Engineer: How does a nanobody grip a surface where greasy helical side chains lie among acidic ones, beside an exposed strand? It has to cover the hydrocarbon without leaving buried charges or backbone groups unpaired. Our target is a bacterial pyridine nucleotide-disulphide oxidoreductase dimerisation domain-containing protein.

The target sequence is: MIYTAPELAWVGRNEEELKEAGIDYRIGKFPFTANGRAKVNNTTDGFVKILADAATDRVLGVHILGAHAGDMIAEAAIAMEFSASAEDIARTCHAHPTLTEAVKEAALAVEDRALHM

The starting nanobody is: EVQLVESGGGLVQPGGSLRLSCAASGFDLEDSLMAWFRQAPGKEREGVSGISTRTGQPYYADSVKGRFTISSDNAKNTVYLQMNSLRPEDTAVYYCARIQFKLSGGQVTPYNYYWGKGTLVTVSS

Co-folded model of the target and the binder:
Amino acid sequence: MIYTAPELAWVGRNEEELKEAGIDYRIGKFPFTANGRAKVNNTTDGFVKILADAATDRVLGVHILGAHAGDMIAEAAIAMEFSASAEDIARTCHAHPTLTEAVKEAALAVEDRALHM
Amino acid sequence: EVQLVESGGGLVQPGGSLRLSCAASGFDLEDSLMAWFRQAPGKEREGVSGISTRTGQPYYADSVKGRFTISSDNAKNTVYLQMNSLRPEDTAVYYCARIQFKLSGGQVTPYNYYWGKGTLVTVSS
């Protein structure tokens, strides 16, 4: 696999913004590897991080670092247009296994239900 | 030219069902972010449902969860909204939309919407 520089893409707010606003939130984070090379050189190829309102479970922000972050963030962008919760994402992902699985795992991790990391 | 043409609206009694269709032309539906919005008289246009046609992943506004189902048929270049258990408050003009997002400095924001002309749904006794 040809190494590509990871890209960062996000929608919504980051943790600093949430803390400044006094909003209680939960974090779901799922690191992923685009190939086995990250294990060999002790680096992670990327991650999906979901910030959700602690009281309502509404997604407040999604940050993706990785070779395909721009493509993967599209799922999060449309989800946030419809005020999706982290649970909505975790329960409804089923169409594209590679990208959908990373977003689903990060959503499960919001409630400490990640399978393995 | 991008065009979205909605059909399937009409008058229906509370508890009834309708299926809306959105025929897309001027672009391939594959790899698109598509949505249904609605606007009742005197109210702002609001999102109803969205779908990534690449993954098939659907999203719903809270007010329609469990009652509405969005789907796409990329081969027919068509997006559908199945509306069940309709209520008087679902009365609105329903619009199909294609949403384009831009990536700027890493941040993704919506920047352009292509709209259909809308189809009227009236839920009344």
């Amino acid at each position: 696999m040809i190494y590509t520089a990871p890209e960062l893409a996000w929608v919504g707010r980051n943790e600093e913004e949430l803390k400044e606003a006094g909003i209680d939130y939960r974090i779901g984070k799922f690191p992923f590897t685009a190939n086995g090379r990250a294990k060999v050189n002790n680096t992670t190829d990327g991650f999906v991080k979901i910030l959700a309102d602690a009281a309502t479970d509404r997604v407040l922000g999604v940050h993706i670092l990785g070779a395909h972050a721009g493509d993967m963030i599209a799922e999060a962008a449309i989800a946030m247009e419809f005020s999706a919760s982290a649970e909505d994402i975790a329960r409804t992902c089923h169409a594209h296994p590679t990208l959908t699985e990373a977003v689903k795992e990060a959503a499960l991790a919001v409630e400490d239900r990640a399978l393995h990391m | 030219e991008v065009q979205l043409v909605e059909s399937g609206g009409g008058l229906v009694q509370p508890g009834g069902s309708l299926r809306l269709s959105c025929a897309a032309s001027g672009f391939d539906l594959e790899d698109s972010l598509m949505a249904w919005f609605r606007q009742a008289p005197g109210k702002e246009r609001e999102g109803v449902s969205g779908i990534s046609t690449r993954t098939g992943q659907p999203y719903y506004a809270d007010s329609v969860k469990g009652r509405f189902t969005i789907s796409s048929d990329n081969a027919k270049n068509t997006v559908y909204l199945q509306m069940n258990s309709l209520r008087p408050e679902d009365t609105a003009v329903y619009y199909c939309a294609r949403i384009q997002f831009k990536l700027s400095g890493g941040q993704v924001t919506p920047y352009n919407y292509y709209w259909g002309k809308g189809t009227l749904v009236t839920v009344s006794s």

Analyst: The structures and outcomes here all come from computation, and no affinity is measured. Numbering runs sequentially along each chain, with no antibody scheme.

At the start, the binder's L33, A35, Y59 and F101 cover a helical patch that includes the target's A74, A77, I78 and F82. In CDR2, T55 hydrogen-bonds to the target's E75, and Q57 to its T92 and C93. In CDR3, G106 and V108 pair backbone to backbone with the target's strand at W10.

Engineer: The first mutant has L to K at position 33, in CDR1, and T to S at position 55, in CDR2. How does it fare?

Analyst: The modelled interface improves, and this becomes the working design. Like the leucine, K33 lies against the target's A74 and I78, but it adds a salt bridge to E75. Lysine suits such a border, with a hydrocarbon stem and a charged tip. S55 keeps the hydrogen bond to E75 with less bulk. The bridge is a plausible cause, though neither mutation is tested alone.

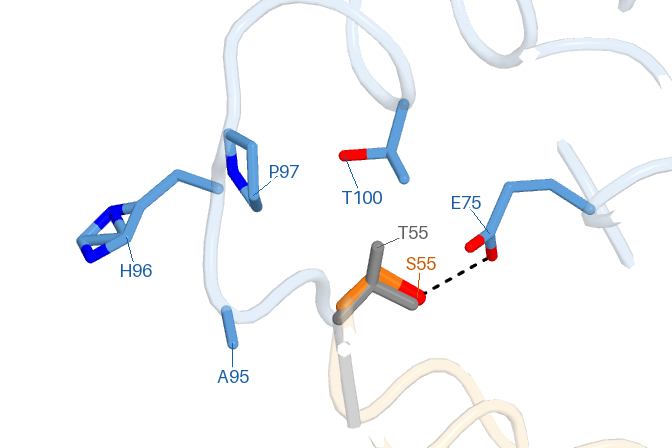
T to S at position 55 near the target's E75, H96 and T100, with the old side chain gray, the new one orange and target residues blue. The close-ups each come from a single predicted structure, whose polar contacts are dashed; the text goes by what most predictions agree on, which may be fewer bonds.

Engineer: What about G to D at position 106, in CDR3?

Analyst: It ranks far worse, so glycine stays. G106 makes a backbone hydrogen bond to the target's W10, whereas the aspartate mutant cannot be placed reliably. The loop may need glycine's flexibility, or may struggle to hold an acid beside that strand.

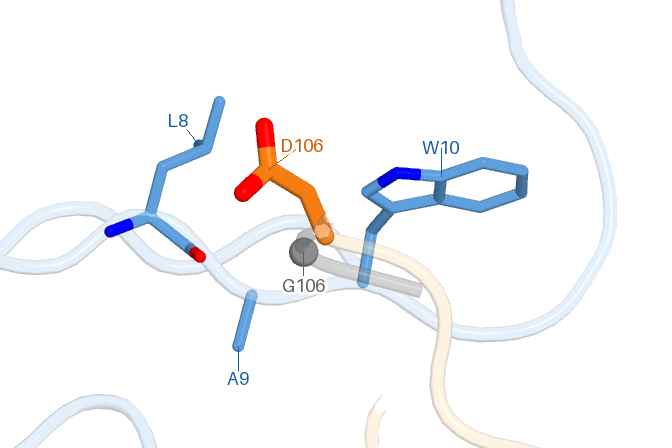
G to D at position 106, with the target's L8, A9 and W10.

Engineer: And Y to R at position 111, also in CDR3?

Analyst: The ranking is essentially unchanged, and the mutation is not adopted. Neither side chain touches the target consistently. Elsewhere, the binder's D62 loses a salt bridge to the target's R58, and its F101 loses contact with the target's E81, at no evident cost.

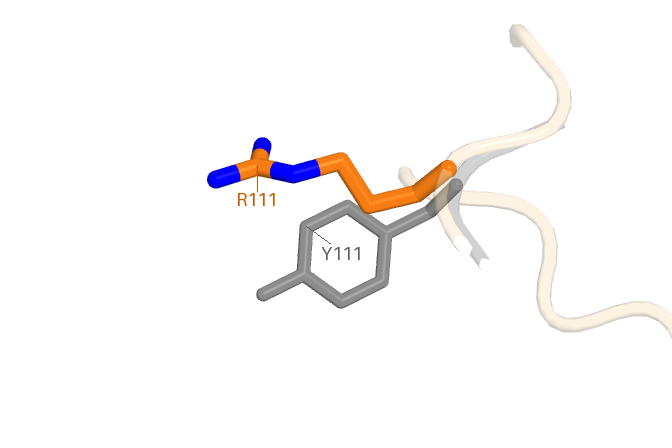
Y to R at position 111, with no target residue near enough to draw.

Engineer: What does S to R at position 55 do?

Analyst: It is expected to hurt badly, and we keep serine. The hydroxyl's hydrogen bond to the target's E75 gives way to an uncertain binding mode. Arginine might seem a natural partner for glutamate, but threonine and serine both fit here, which suggests room for only a small polar group.

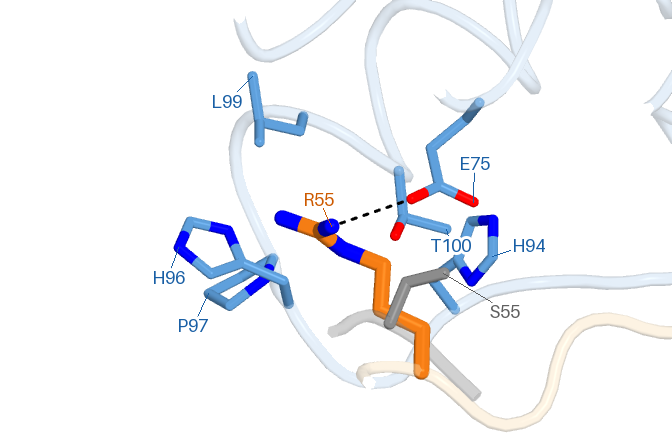
S to R at position 55, among the target's E75, H94, H96 and T100.

Engineer: Take two CDR2 mutations together: S to A at position 52 and Y to H at position 59.

Analyst: The modelled interface deteriorates, so neither is kept. S52 hydrogen-bonds to the target's E75, and Y59 spreads over its I78, A79, F82 and A84. The mutant has no dependable placement. Alanine removes a hydroxyl and histidine offers a smaller, more polar ring, so either could be responsible.

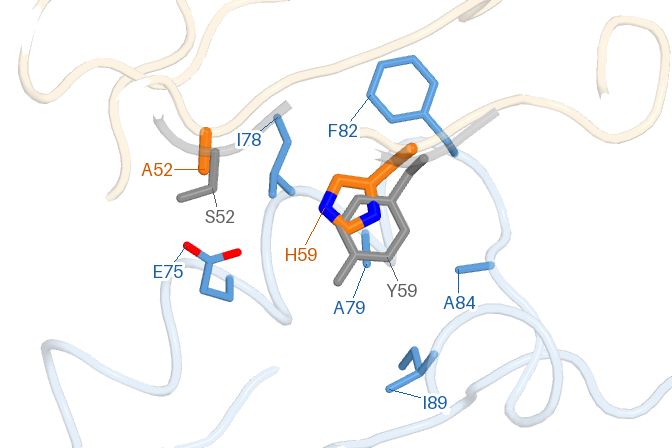
Y to H at position 59 and S to A at position 52, with the target's E75, I78, A79 and F82.

Engineer: How about Q to A at position 57, in the same loop?

Analyst: This one ranks better and becomes the working design. Q57 touches the target's T92 and H94 and hydrogen-bonds to H94, while alanine retains only the T92 contact. The salt bridge from the binder's D62 to the target's R58 also goes. These losses don't explain the gain, though a short side chain may let the loop settle more easily.

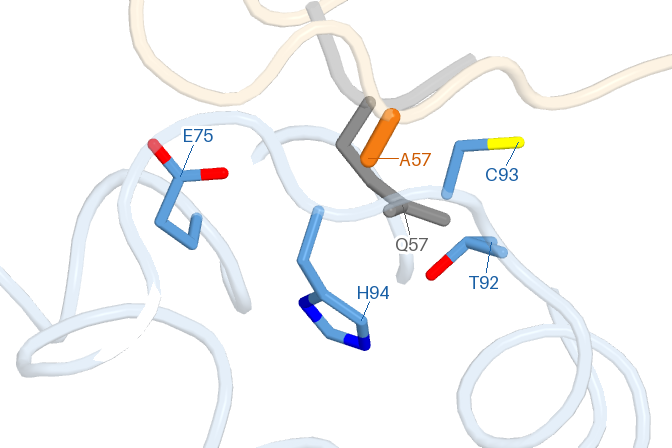
Q to A at position 57, beside the target's T92, C93 and H94.

Engineer: Next door, what happens with P to S at position 58?

Analyst: It is expected to help, and we carry it forward. Proline simply rests against the target's T92, whereas serine hydrogen-bonds to it through the backbone. The binder's A57 also gains a backbone hydrogen bond with the target's C93. Replacing proline frees an amide NH and loosens the chain, which probably lets the two segments align.

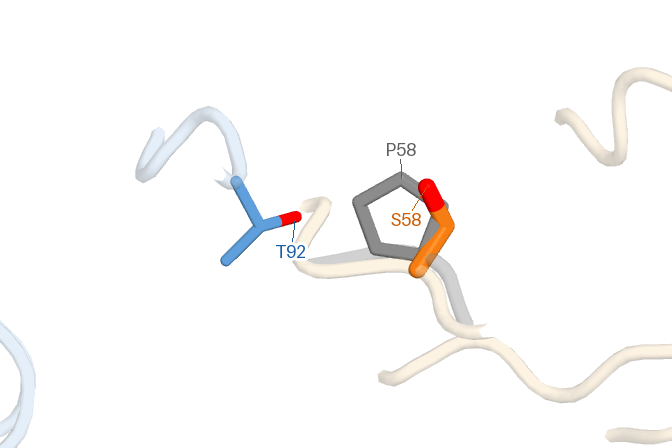
P to S at position 58, next to the target's T92.

Engineer: Suppose we have G to V at position 50, in CDR2, with G to S at position 105 and G to F at position 106, in CDR3.

Analyst: The modelled interface deteriorates sharply, and all are discarded. G50 grazes the target's I78 and F82, G105 brushes its W10, and G106 bonds to the W10 backbone. With side chains added, no convincing arrangement emerges. Crowding or lost flexibility is plausible, but the blame cannot be divided.

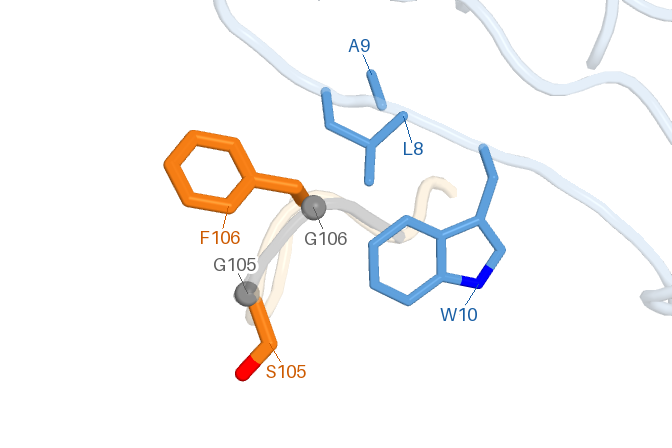
G to F at position 106 and G to S at position 105, with the target's L8, A9 and W10.

Engineer: What of M to V at position 34, in CDR1, with Q to I at position 107, in CDR3?

Analyst: The pair ranks worse and is dropped. M34 has a faint contact with the target's I78 that valine does not sustain, while I107 lies against the target's W10 as glutamine does. Elsewhere, the binder's Y59 loses the target's T92, and its P110 and Y113 lose their contact and hydrogen bond, respectively, with the target's E81. Position 34 usually faces the nanobody core, so the loops may shift, but that is an inference.

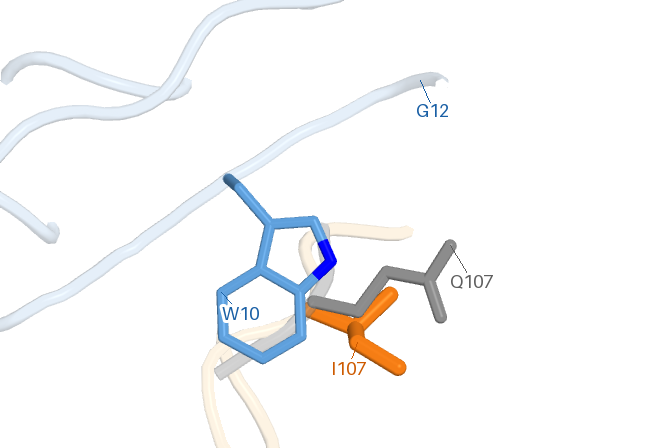
Q to I at position 107, near the target's W10 and G12.

Engineer: And G to K at position 50, by itself?

Analyst: That is expected to hurt a great deal, so the working design stands. Glycine only skims the target's I78 and F82, and with lysine the complex is no longer predicted with any assurance. Together with the valine mutant, this suggests that there is little space for a side chain against that hydrophobic patch.

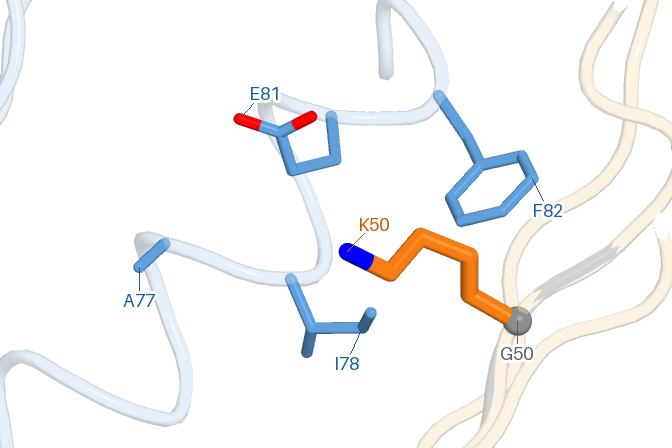
G to K at position 50, overlaid on the earlier design's pose, with the target's A77, I78, E81 and F82.

Engineer: Consider I to L at position 51, in CDR2, with G to K at position 106.

Analyst: The mutant ranks worse, and neither mutation stays. L51, like isoleucine, hardly reaches the target's I78. K106 preserves the backbone bond to the target's W10 and adds contacts with L8 and W10, so glycine is not essential for the pairing. In CDR2, backbone bonds change partners on the target: S55 moves from A95 to H94, and A57 from C93 to T92. A57 now leans on C93, and the binder's Y59 loses T92. That rearrangement may offset the added contacts.

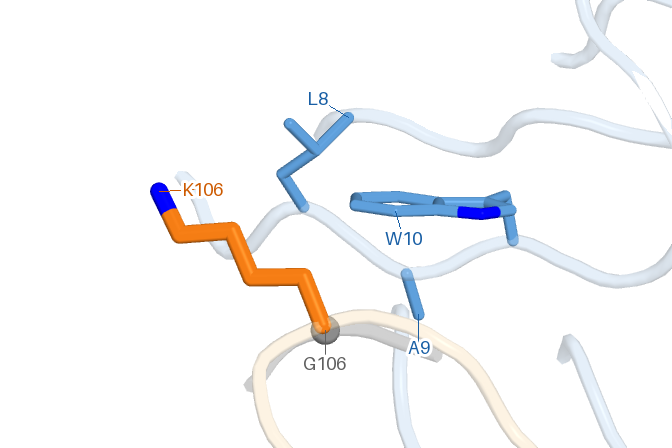
G to K at position 106, alongside the target's L8, A9 and W10.

Engineer: Within CDR3, what about L to M at position 103, P to Y at position 110 and Y to R at position 111?

Analyst: The modelled interface improves, and all three enter the working design. Position 103 trades the target's A9 for G70. Y110 gives up proline's contact with the target's E81, while R111, where tyrosine had no stable partner, forms a salt bridge to it. The binder's F101 leaves E81 and gains the target's A74 and I78, and its V108 gains the target's V11. Since R111 alone made no difference earlier, its bridge probably depends on the accompanying mutations reshaping the loop.

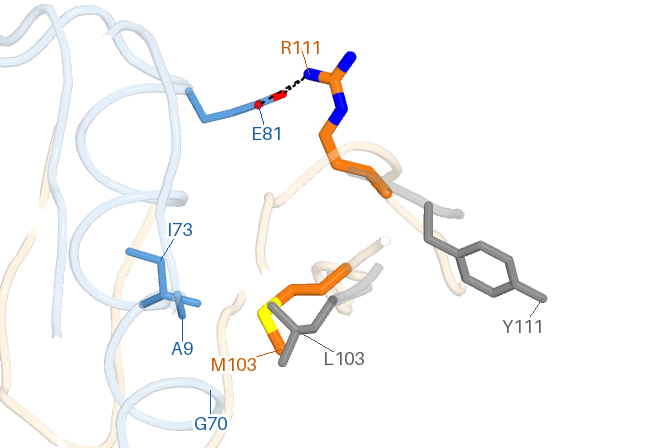
L to M at position 103 and Y to R at position 111, with the target's A9, G70, I73 and E81.

Engineer: Back in CDR2, how do G to L at position 56 and S to N at position 58 fare?

Analyst: The ranking holds about level, so we leave them out. G56 only just reaches the target's T92 and H94, whereas leucine rests on H94. N58 keeps the backbone bond to T92 and adds contact with it, but the binder's Y59 loses that residue. The gains and the loss may simply cancel.

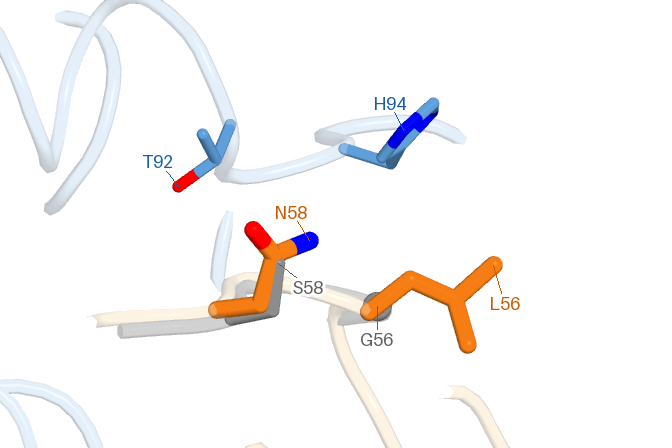
G to L at position 56 and S to N at position 58, with the target's T92 and H94.

Engineer: What follows from S to Y at position 58, F to H at position 101 and G to L at position 106?

Analyst: They rank much worse, and none is retained. Beforehand, S58 and G106 make backbone bonds to the target's T92 and W10, and F101 covers its A74, A77 and I78. Afterwards the binder's position is unresolved. Histidine is a polar substitute on that greasy patch and the other mutations add bulk, but no single cause is isolated.

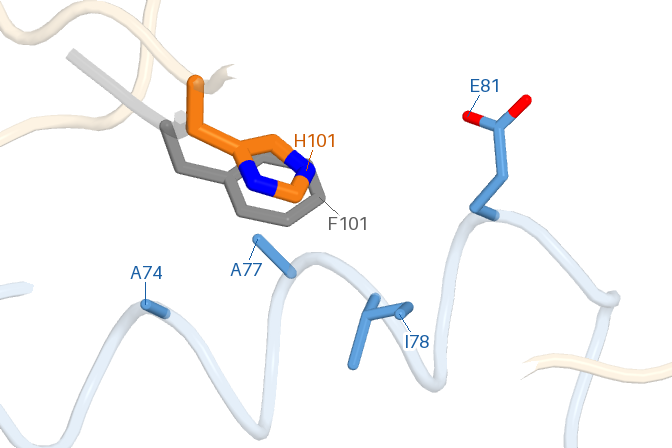
F to H at position 101, facing the target's A74, A77, I78 and E81.

Engineer: And Y to R at position 59?

Analyst: The modelled interface deteriorates severely, so tyrosine remains. Its ring lies among the target's I78, A79, F82, A84, D88, I89 and T92, and the arginine mutant finds no trustworthy fit. Even with D88 nearby, this mostly hydrophobic hollow seems to favor a large, neutral aromatic ring, consistent with the earlier histidine mutant.

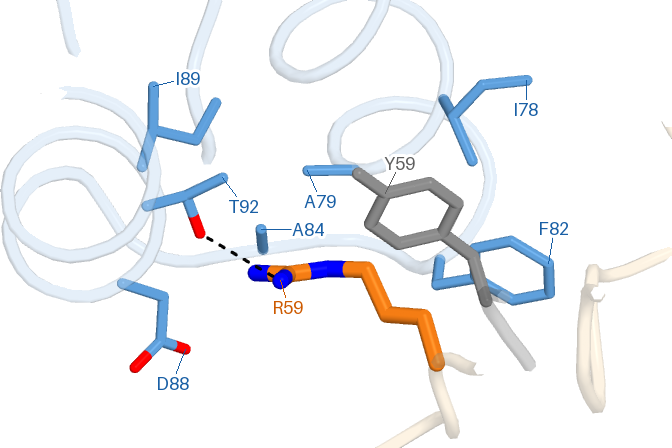
Y to R at position 59, surrounded by the target's I78, F82, D88, I89 and T92.

Engineer: Which design comes out best overall?

Analyst: The one carrying K33, S55, A57, S58, M103, Y110 and R111. It ranks far better than the start, although its predicted interface is only moderately confident.

Its sequence is: EVQLVESGGGLVQPGGSLRLSCAASGFDLEDSKMAWFRQAPGKEREGVSGISTRSGASYYADSVKGRFTISSDNAKNTVYLQMNSLRPEDTAVYYCARIQFKMSGGQVTYRNYYWGKGTLVTVSS

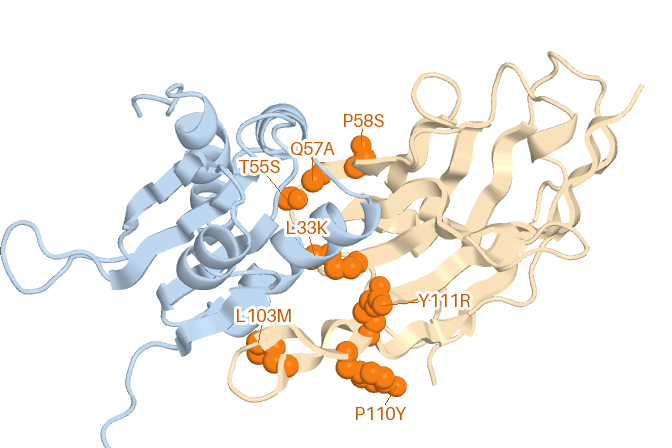
The whole final complex, with the target pale blue, the binder pale orange and side chains that differ from the start as orange spheres.

Engineer: So what does this target want from a binder?

Analyst: The predictions favor aromatic cover for the helical patch around the target's I78, supplied by the binder's Y59 and F101, with little A35 against the target's F82. They favor partners for the neighboring acids: K33 and the small hydroxyls of S52 and S55 for the target's E75, and Y113 and a suitably positioned R111 for its E81. They also favor backbone pairing on both flanks, with a short side chain at 57 and a free amide at 58 beside the target's T92, and G106 and V108 along its W10.

They disfavor bulk at binder positions 50 and 55, charged or more polar replacements for Y59, and replacing G106, especially with aspartate. Added positive charge is expected to help only where it has room and can reach an acid.